Reshaping a minibinder against a bacterial DUF4105 protein

The starting design was a helical minibinder of 86 residues that lay with its second and third helices against the target, a bacterial DUF4105 domain-containing protein. All structures here, and every gain or loss in binding, were computed rather than measured.

Target sequence: MSKPYDGDEMVVNPLRSSDFLHTCAVIVTGDTGNPCGHALLHVGDSYYFHIAGRNNLPKFMSESGYMRYLKENGKREVRRWIVKVPNPEGAHQKLLELVIKKWPWYVLYNNCASFVEVVLEAGGSKAGMYLNCPSMEPFA

Starting design: MLEEFRRRLREYRREWRRLRREVGPGDPELVRIFVRFLRAQLDDIEEAIEDYREDPDPELERMLARMMRSYEFIFDKLVRYRARRR

Computed backbone of the complex, before any changes:
Amino acid sequence: MSKPYDGDEMVVNPLRSSDFLHTCAVIVTGDTGNPCGHALLHVGDSYYFHIAGRNNLPKFMSESGYMRYLKENGKREVRRWIVKVPNPEGAHQKLLELVIKKWPWYVLYNNCASFVEVVLEAGGSKAGMYLNCPSMEPFA
Amino acid sequence: MLEEFRRRLREYRREWRRLRREVGPGDPELVRIFVRFLRAQLDDIEEAIEDYREDPDPELERMLARMMRSYEFIFDKLVRYRARRR
């Protein structure tokens, strides 16, 4: 009946720039609209950030919020990996910028990967989130 | 860059239409899911190209290149998979 939890609107800034020194990219299971999975950014060992769907503002979750999100949405974590962010201030400023604007993304759930990639790129990372599609591994 | 992006999108759409016509009941459901996903990616690429025409931002150019590489990666994997199973 009620909608499953997918994070809180970011009305306050929970981060310091140095938190980006502890950054993971995370992929959880997707639905039929995005078989490559759903991408999130885990920052400062504390908060997860993502765009839940098309034309949504970014949302964030605490550690317990992330566990609730997985449970309520029937999702599981597929993989996570540490991402080097040589310019933590750049990543942080980009995240804040993206909180207040809409992106013209129309892949149903793939705008989550683009959100993560743009933030990491602003932090000086060379991560290639667009090429990471775990569900394609059986097609190898 | 704009005309190159448009040319690549036209080629991608032609290739996608051929793949879609070839996919049938003998293919796993996951293949059909990825075919639909690829079409959605092409639609997003088309919209990003229009945004680029209006404002040729270098950040958007890099994003377009990545979107196209992602499309190509998935498309190639599907085609190779189907060829191995035929």
């Amino acid at each position: 009946m009620s909608k499953p939890y997918d994070g809180d609107e970011m009305v306050v800034n929970p981060l310091r720039s140095s938190d980006f020194l502890h950054t993971c990219a995370v992929i959880v299971t997707g639905d039929t609209g995005n078989p490559c999975g759903h991408a999130l950014l885990h920052v400062g060992d504390s908060y997860y950030f993502h765009i839940a769907g098309r034309n949504n503002l970014p949302k964030f979750m605490s550690e317990s919020g992330y566990m609730r999100y997985l449970k309520e949405n029937g999702k599981r974590e597929v993989r996570r990996w540490i991402v080097k962010v040589p310019n933590p201030e750049g990543a942080h400023q980009k995240l804040l910028e993206l909180v207040i604007k809409k992106w013209p993304w129309y892949v149903l759930y793939n705008n989550c990967a683009s959100f993560v990639e743009v933030v990491l790129e602003a932090g000086g990372s060379k991560a290639g989130m667009y090429l990471n599609c775990p569900s394609m591994e059986p097609f190898a | 860059m704009l005309e190159e992006f448009r040319r690549r999108l036209r080629e991608y759409r032609r290739e996608w239409r051929r793949l879609r016509r070839e996919v049938g009941p003998g293919d796993p459901e996951l293949v059909r899911i990825f075919v639909r996903f690829l079409r959605a990616q092409l639609d997003d690429i088309e919209e990003a190209i229009e945004d680029y025409r209006e404002d040729p931002d270098p950040e958007l150019e890099r994003m377009l290149a990545r979107m196209m590489r992602s499309y190509e990666f998935i498309f190639d994997k599907l085609v190779r998979y189907r060829a191995r199973r035929r």

On the second helix, the binder's Phe34 nestled among the target's Pro35, Cys36, Cys133, Ser135, Met136 and Phe139. Nonpolar side chains from both helices gathered around those last two residues. Along the third helix, the binder's Arg66 formed salt bridges with the target's Glu117 and Glu121, and the binder's Glu59 paired with the target's Lys94. Each step began from the baseline, meaning the best binder so far, and its changes were kept only if it ranked better.

The first step, Glu47Trp/Lys77Tyr, ranked worse than the start. Glu47, on the second helix, had only grazed the target's Tyr106, while Lys77, on the third, had rested against the target's Met136. With two charges traded for bulky rings, the binder could not be placed reliably, so there were no new contacts to explain the loss.

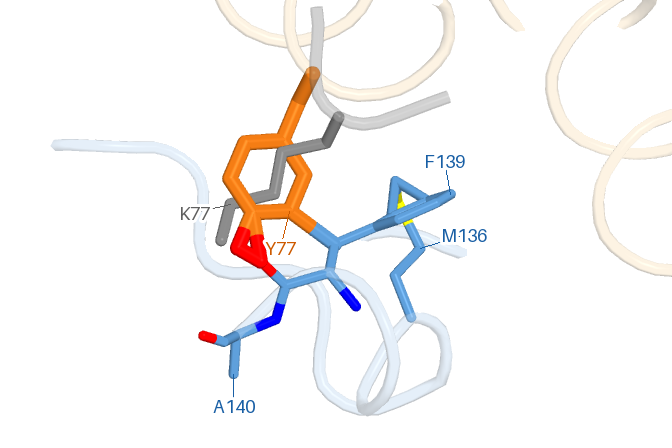
Lys77Tyr is shown with the old side chain in gray, the new one in orange, and the target's Met136, Phe139 and Ala140 in blue. These views use one predicted model apiece and draw its polar contacts as dashes; the discussion ignores those that don't recur across predictions.

With Val31Leu/Phe37Tyr, predicted affinity increased. Both changes lay on the second helix, where Leu31 kept valine's contact with the target's Phe139. Tyr37 stayed against the target's Asn34 and Pro35, left Cys36, reached Tyr109 and hydrogen-bonded to Asn110. A ring tipped with a hydroxyl plausibly suited these partly polar loops, although the leucine may also have helped. This became the baseline.

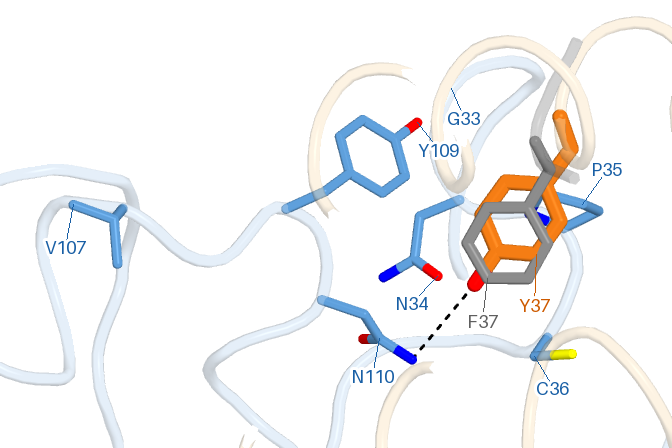
Phe37Tyr appears with the target's Asn34, Pro35, Cys36, Tyr109 and Asn110.

Arg66Val/Arg69Met, on the third helix, was predicted to destabilize the complex. In the baseline, Arg66 lay against the target's Glu117 and paired with Glu121, and Arg69 hydrogen-bonded to the target's Tyr130. Both replacements merely rested on Tyr130. Losing polar partners for this acidic stretch was a likely cost.

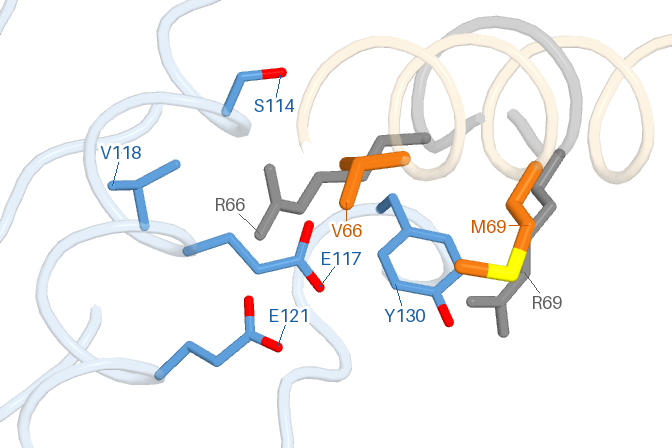
Arg66Val/Arg69Met is shown with the target's Glu117, Glu121 and Tyr130.

Next, Leu31Ala/Ser70Leu came out behind in the prediction. Ala31 still touched the target's Phe139, though alanine has less surface to offer. On the third helix, Ser70 had sat against the target's Tyr130, whereas leucine only brushed Tyr130 and Leu131. The binder's neighboring Arg69 also lost its hold on Tyr130, suggesting that a small residue at 70 allowed a closer approach.

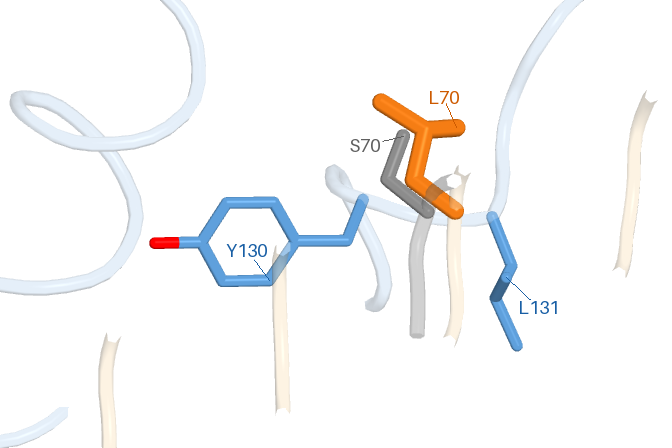
Ser70Leu is drawn beside the target's Tyr130 and Leu131.

With Ile33Val/Phe73Arg/Leu78Ala, predicted affinity decreased sharply. The original residues had covered, respectively, the target's Pro35, its Leu131, and its Met136 and Phe139. No dependable model of the complex emerged. Shortening two side chains and charging the third may have removed too much nonpolar contact at once.

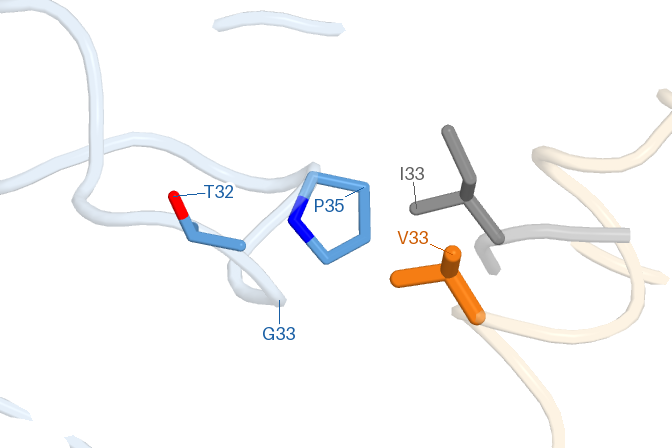
Ile33Val appears with the target's Thr32, Gly33 and Pro35.

Phe34Asp/Tyr81Leu ranked far worse, and its placement was uncertain. Phe34 had filled the largely nonpolar site between the target's Pro35 and Met136, and Tyr81, late in the third helix, had leaned on the target's Phe139. Burying a short, charged aspartate is usually costly, though that effect could not be separated from the loss of the ring at 81.

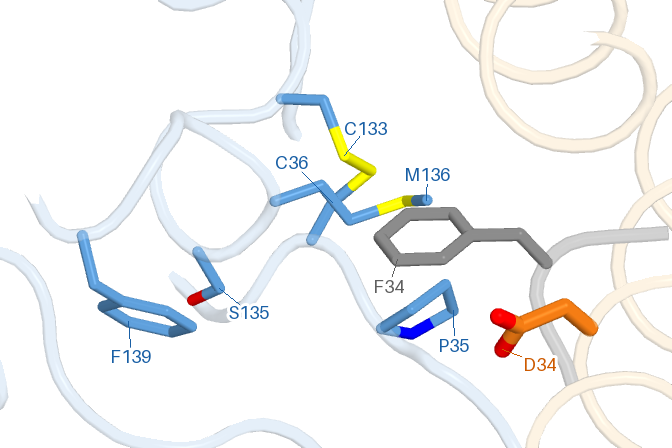
Phe34Asp is shown among the target's Pro35, Cys36, Cys133, Ser135, Met136 and Phe139.

The pair Asp44Met/Phe73Tyr was expected to reduce affinity. Asp44, on the second helix, had touched the target's Leu108 and Tyr109 and hydrogen-bonded to the Tyr109 backbone. Methionine, lacking a carboxylate, kept only the contact with Tyr109. Tyr73 added a hydrogen bond to the backbone of the target's Leu131, but that apparently did not compensate.

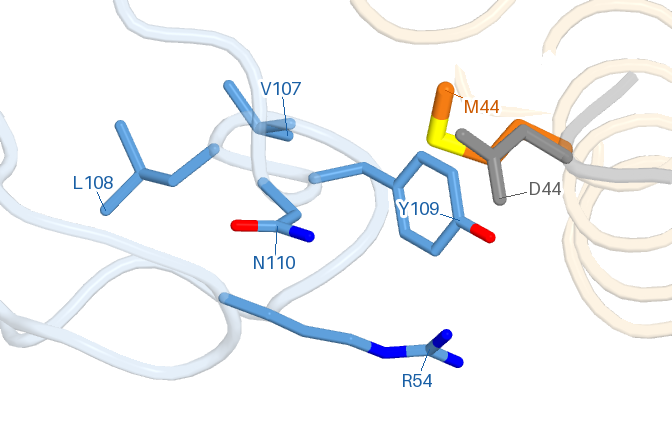
Asp44Met is drawn with the target's Arg54 and Val107 through Asn110.

Arg69Phe/Lys77Tyr fell far behind in the prediction. These third-helix changes removed the arginine that bonded to the target's Tyr130 and the lysine that lay along its Met136. As with the earlier tyrosine at 77, no trustworthy arrangement was found. That cast suspicion on a large ring there, although both variants carried another change.

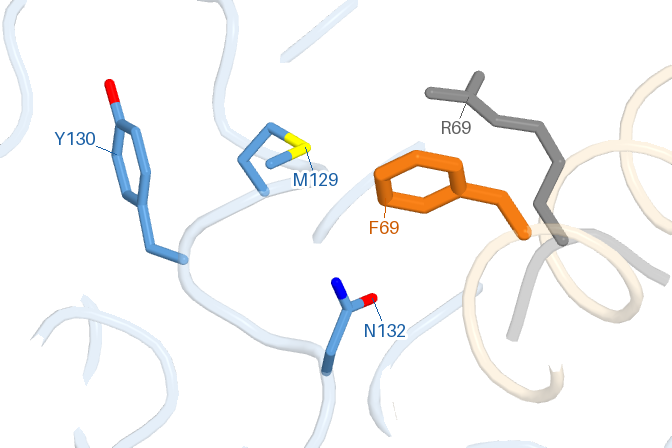
Arg69Phe appears beside the target's Met129, Tyr130 and Asn132.

With Leu30Glu/Phe73Trp, predicted affinity decreased. Leu30, early in the second helix, had pressed against the target's Phe139, which glutamate scarcely reached. Trp73 exchanged the target's Leu131 for Met129, Cys133 and Met136. Those new contacts may have been outweighed by having a charge, instead of leucine, near the Phe139 ring.

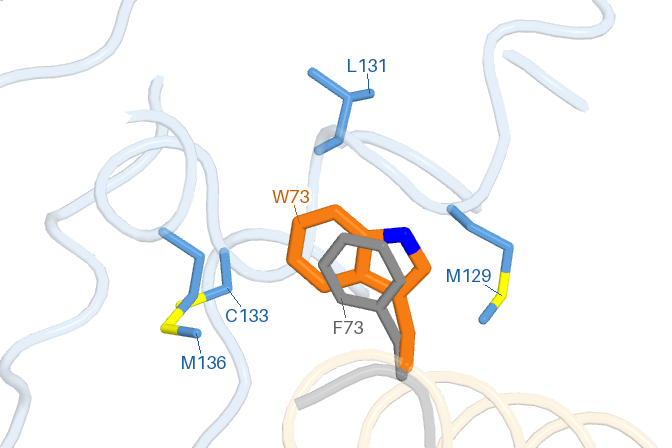
Phe73Trp is shown with the target's Met129, Leu131, Cys133 and Met136.

Phe73Val/Tyr81Val ranked worse. The valines kept the rings' respective partners, the target's Leu131 and Phe139, but the binder's Leu31 lost touch with Phe139, and its Met63 with the target's Leu108. Thinner cover around Phe139 was one possible cause, and valine's modest tendency to form helices was another.

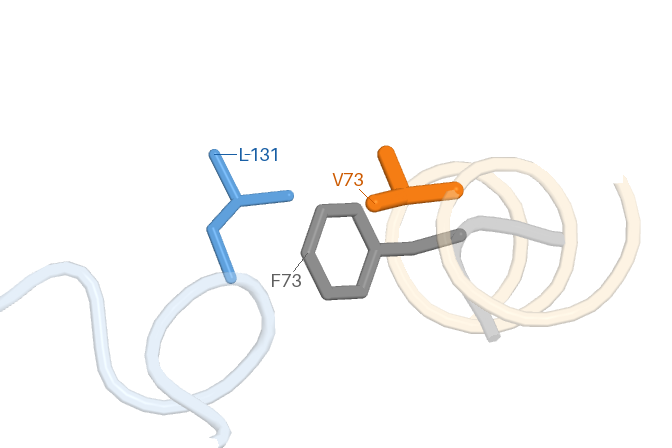
Phe73Val is drawn next to the target's Leu131.

Leu30Tyr/Phe34Val/Leu78Tyr was expected to reduce affinity greatly. Both leucines had touched the target's Phe139, and Leu78 also its Met136. The variant could not be positioned with confidence. Valine may have underfilled the site that the binder's Phe34 had occupied, while the tyrosines may have crowded its rim.

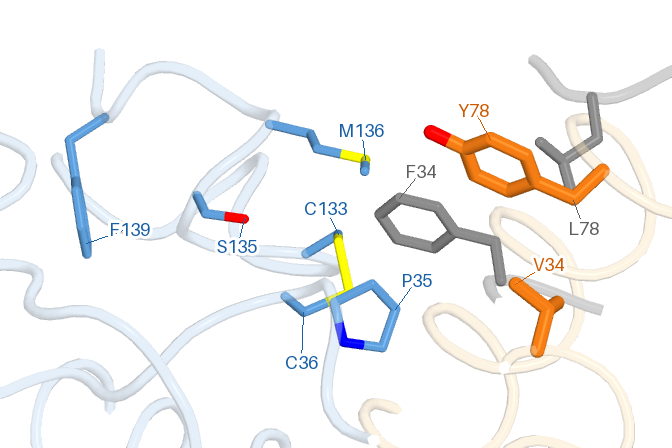
Phe34Val/Leu78Tyr appears with the target's Pro35, Cys133, Met136 and Phe139.

Phe34His/Asp44Glu/Lys77Thr was predicted to stabilize the complex. His34 touched fewer residues than phenylalanine, but stayed against the target's Pro35, Ser135 and Met136 and added a hydrogen bond to Ser135. The longer Glu44 bonded to the target's backbone at Val107 and Leu108 instead of Tyr109. Thr77 reached the target's Phe139 as well as Met136, and the binder's Tyr37 gained a hydrogen bond to the target's Asn34. Better polar pairing may have explained the gain, though no single change could be credited. All three entered the baseline.

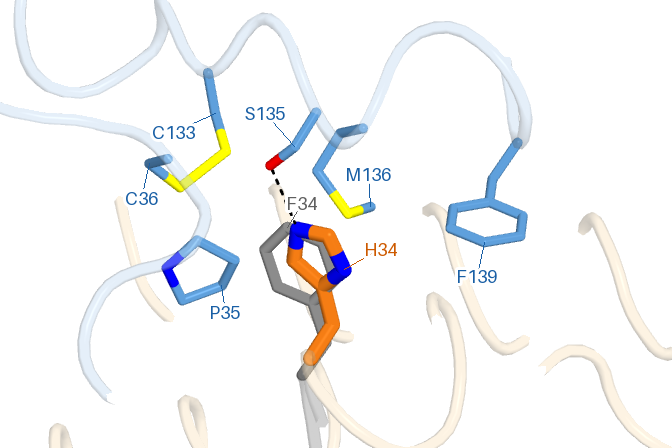
Phe34His is shown with the target's Pro35, Ser135, Met136 and Phe139.

His34Lys/Asp57Glu/Met63Thr ranked far worse and gave no reliable complex. Asp57, in a binder loop, had hardly met the target's Lys101, so the other changes were likelier causes. Lysine replaced the ring bonded to the target's Ser135 with a flexible charge, and threonine shortened a side chain that had rested on the target's Trp105 and Tyr106.

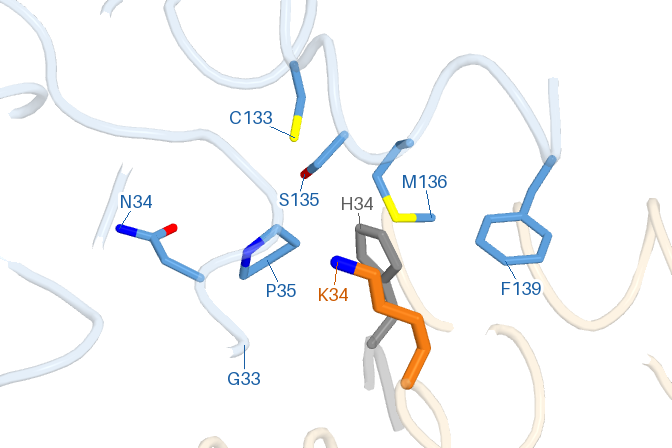
His34Lys is drawn with the target's Pro35, Cys133, Ser135 and Met136.

Gln41Leu/Glu47Val/Arg69Trp brought a large decrease in predicted affinity. In this baseline, Gln41 had no lasting partner and Arg69 only skimmed the target's Leu131, but Glu47 formed a salt bridge with the target's Arg54. Losing that pair or adding tryptophan's bulk could have mattered, but the model was too uncertain to say.

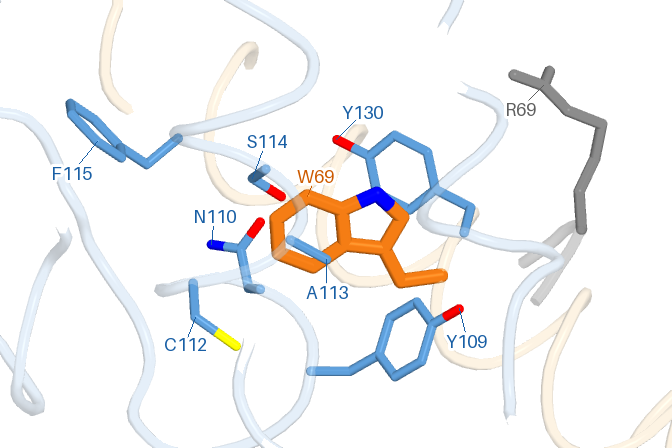
Arg69Trp, laid onto the earlier design's pose, appears with the target's Tyr109, Asn110, Ser114 and Tyr130.

Ile33Trp/Arg66Trp came out behind in the prediction. Trp33 extended from the target's Pro35 to Thr32 and Gly33. Trp66 lay on the target's Ser114, Glu117 and Tyr130, but the salt bridge to Glu121 was gone, and the binder's Arg62 came near the target's likewise positive Lys94. Added surface seemed a poor substitute for matched charges.

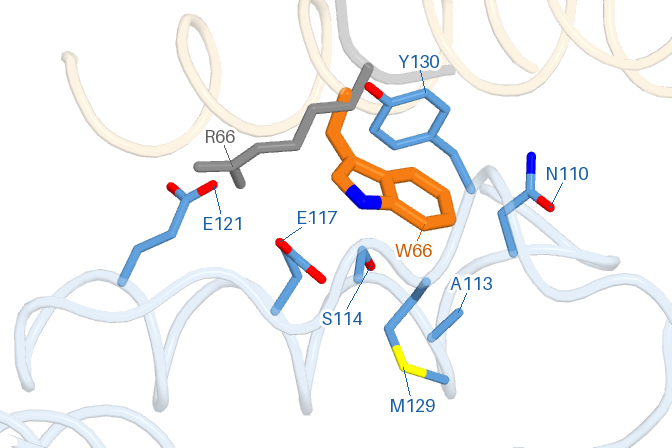
Arg66Trp is shown with the target's Ser114, Glu117, Glu121 and Tyr130.

Asp51Glu/Phe73Ser was expected to enhance affinity and became the baseline. On the second helix, position 51 traded a hydrogen bond to the target's Tyr106 for contact with Val107, while Ser73 nearly let go of the target's Leu131. The binder's Glu44 shifted toward the target's Tyr109, giving up its earlier backbone bonds. These contacts did not clearly explain the gain.

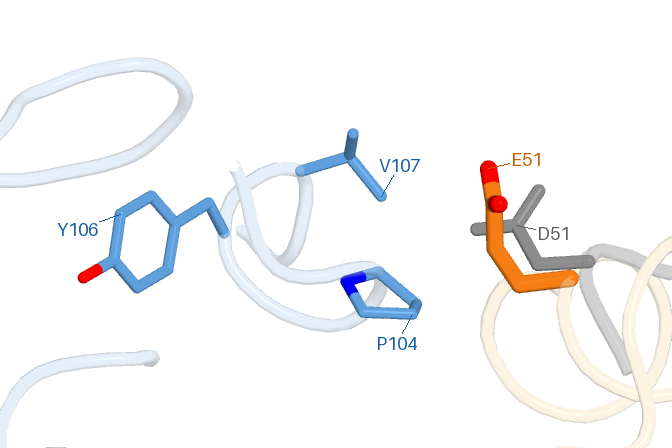
Asp51Glu appears beside the target's Pro104, Tyr106 and Val107.

Leu31Ala/His34Phe/Tyr81Trp was predicted to destabilize the complex substantially. Phe34 recovered its broad contacts but could not hydrogen-bond to the target's Ser135. Ala31 and Trp81 still touched the target's Phe139, yet the binder's Pro28 no longer did, and its Tyr37 lost the bond to the target's Asn34. Earlier baselines had accommodated Phe34, so the other changes may have shared the blame.

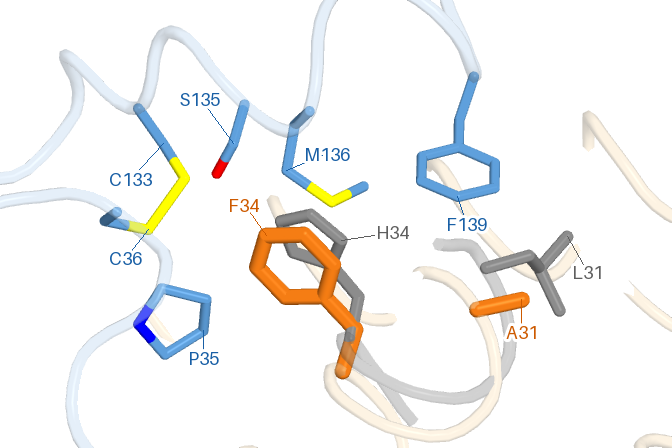
Leu31Ala/His34Phe is drawn with the target's Pro35, Ser135, Met136 and Phe139.

The best design overall carried Val31Leu/Phe34His/Phe37Tyr/Asp44Glu/Asp51Glu/Phe73Ser/Lys77Thr. It ranked far better than the start, with a confidently predicted interface.

Final design: MLEEFRRRLREYRREWRRLRREVGPGDPELLRIHVRYLRAQLDEIEEAIEEYREDPDPELERMLARMMRSYESIFDTLVRYRARRR

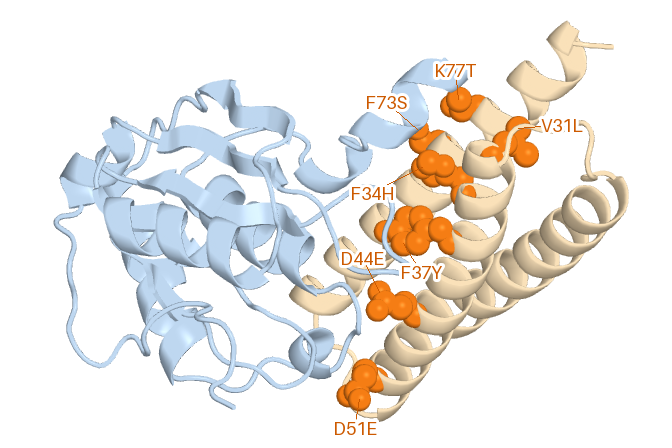
The final complex shows the target in pale blue and the binder in pale orange, with side chains that differ from the start as orange spheres.

Since changes always came in groups, the lessons were inferences. The predictions favored surrounding the target's Met136 and Phe139 with the binder's Leu30, Leu31, Ile74, Leu78, Tyr81 and a compact Thr77. They favored hydrogen-bonding rings at binder positions 34 and 37, an acid at 44 to meet the target's backbone near Tyr109, and a small serine at 70 against the target's Tyr130. They also favored matched charges, with the binder's Arg66 facing the target's Glu117 and Glu121, and the binder's Glu47 and Glu59 facing the target's Arg54 and Lys94. Position 73 did not need a ring. The predictions argued against a charged or small residue at 34, large rings at 69 or 77, thinner cover around the target's Phe139, and trading salt bridges for nonpolar bulk.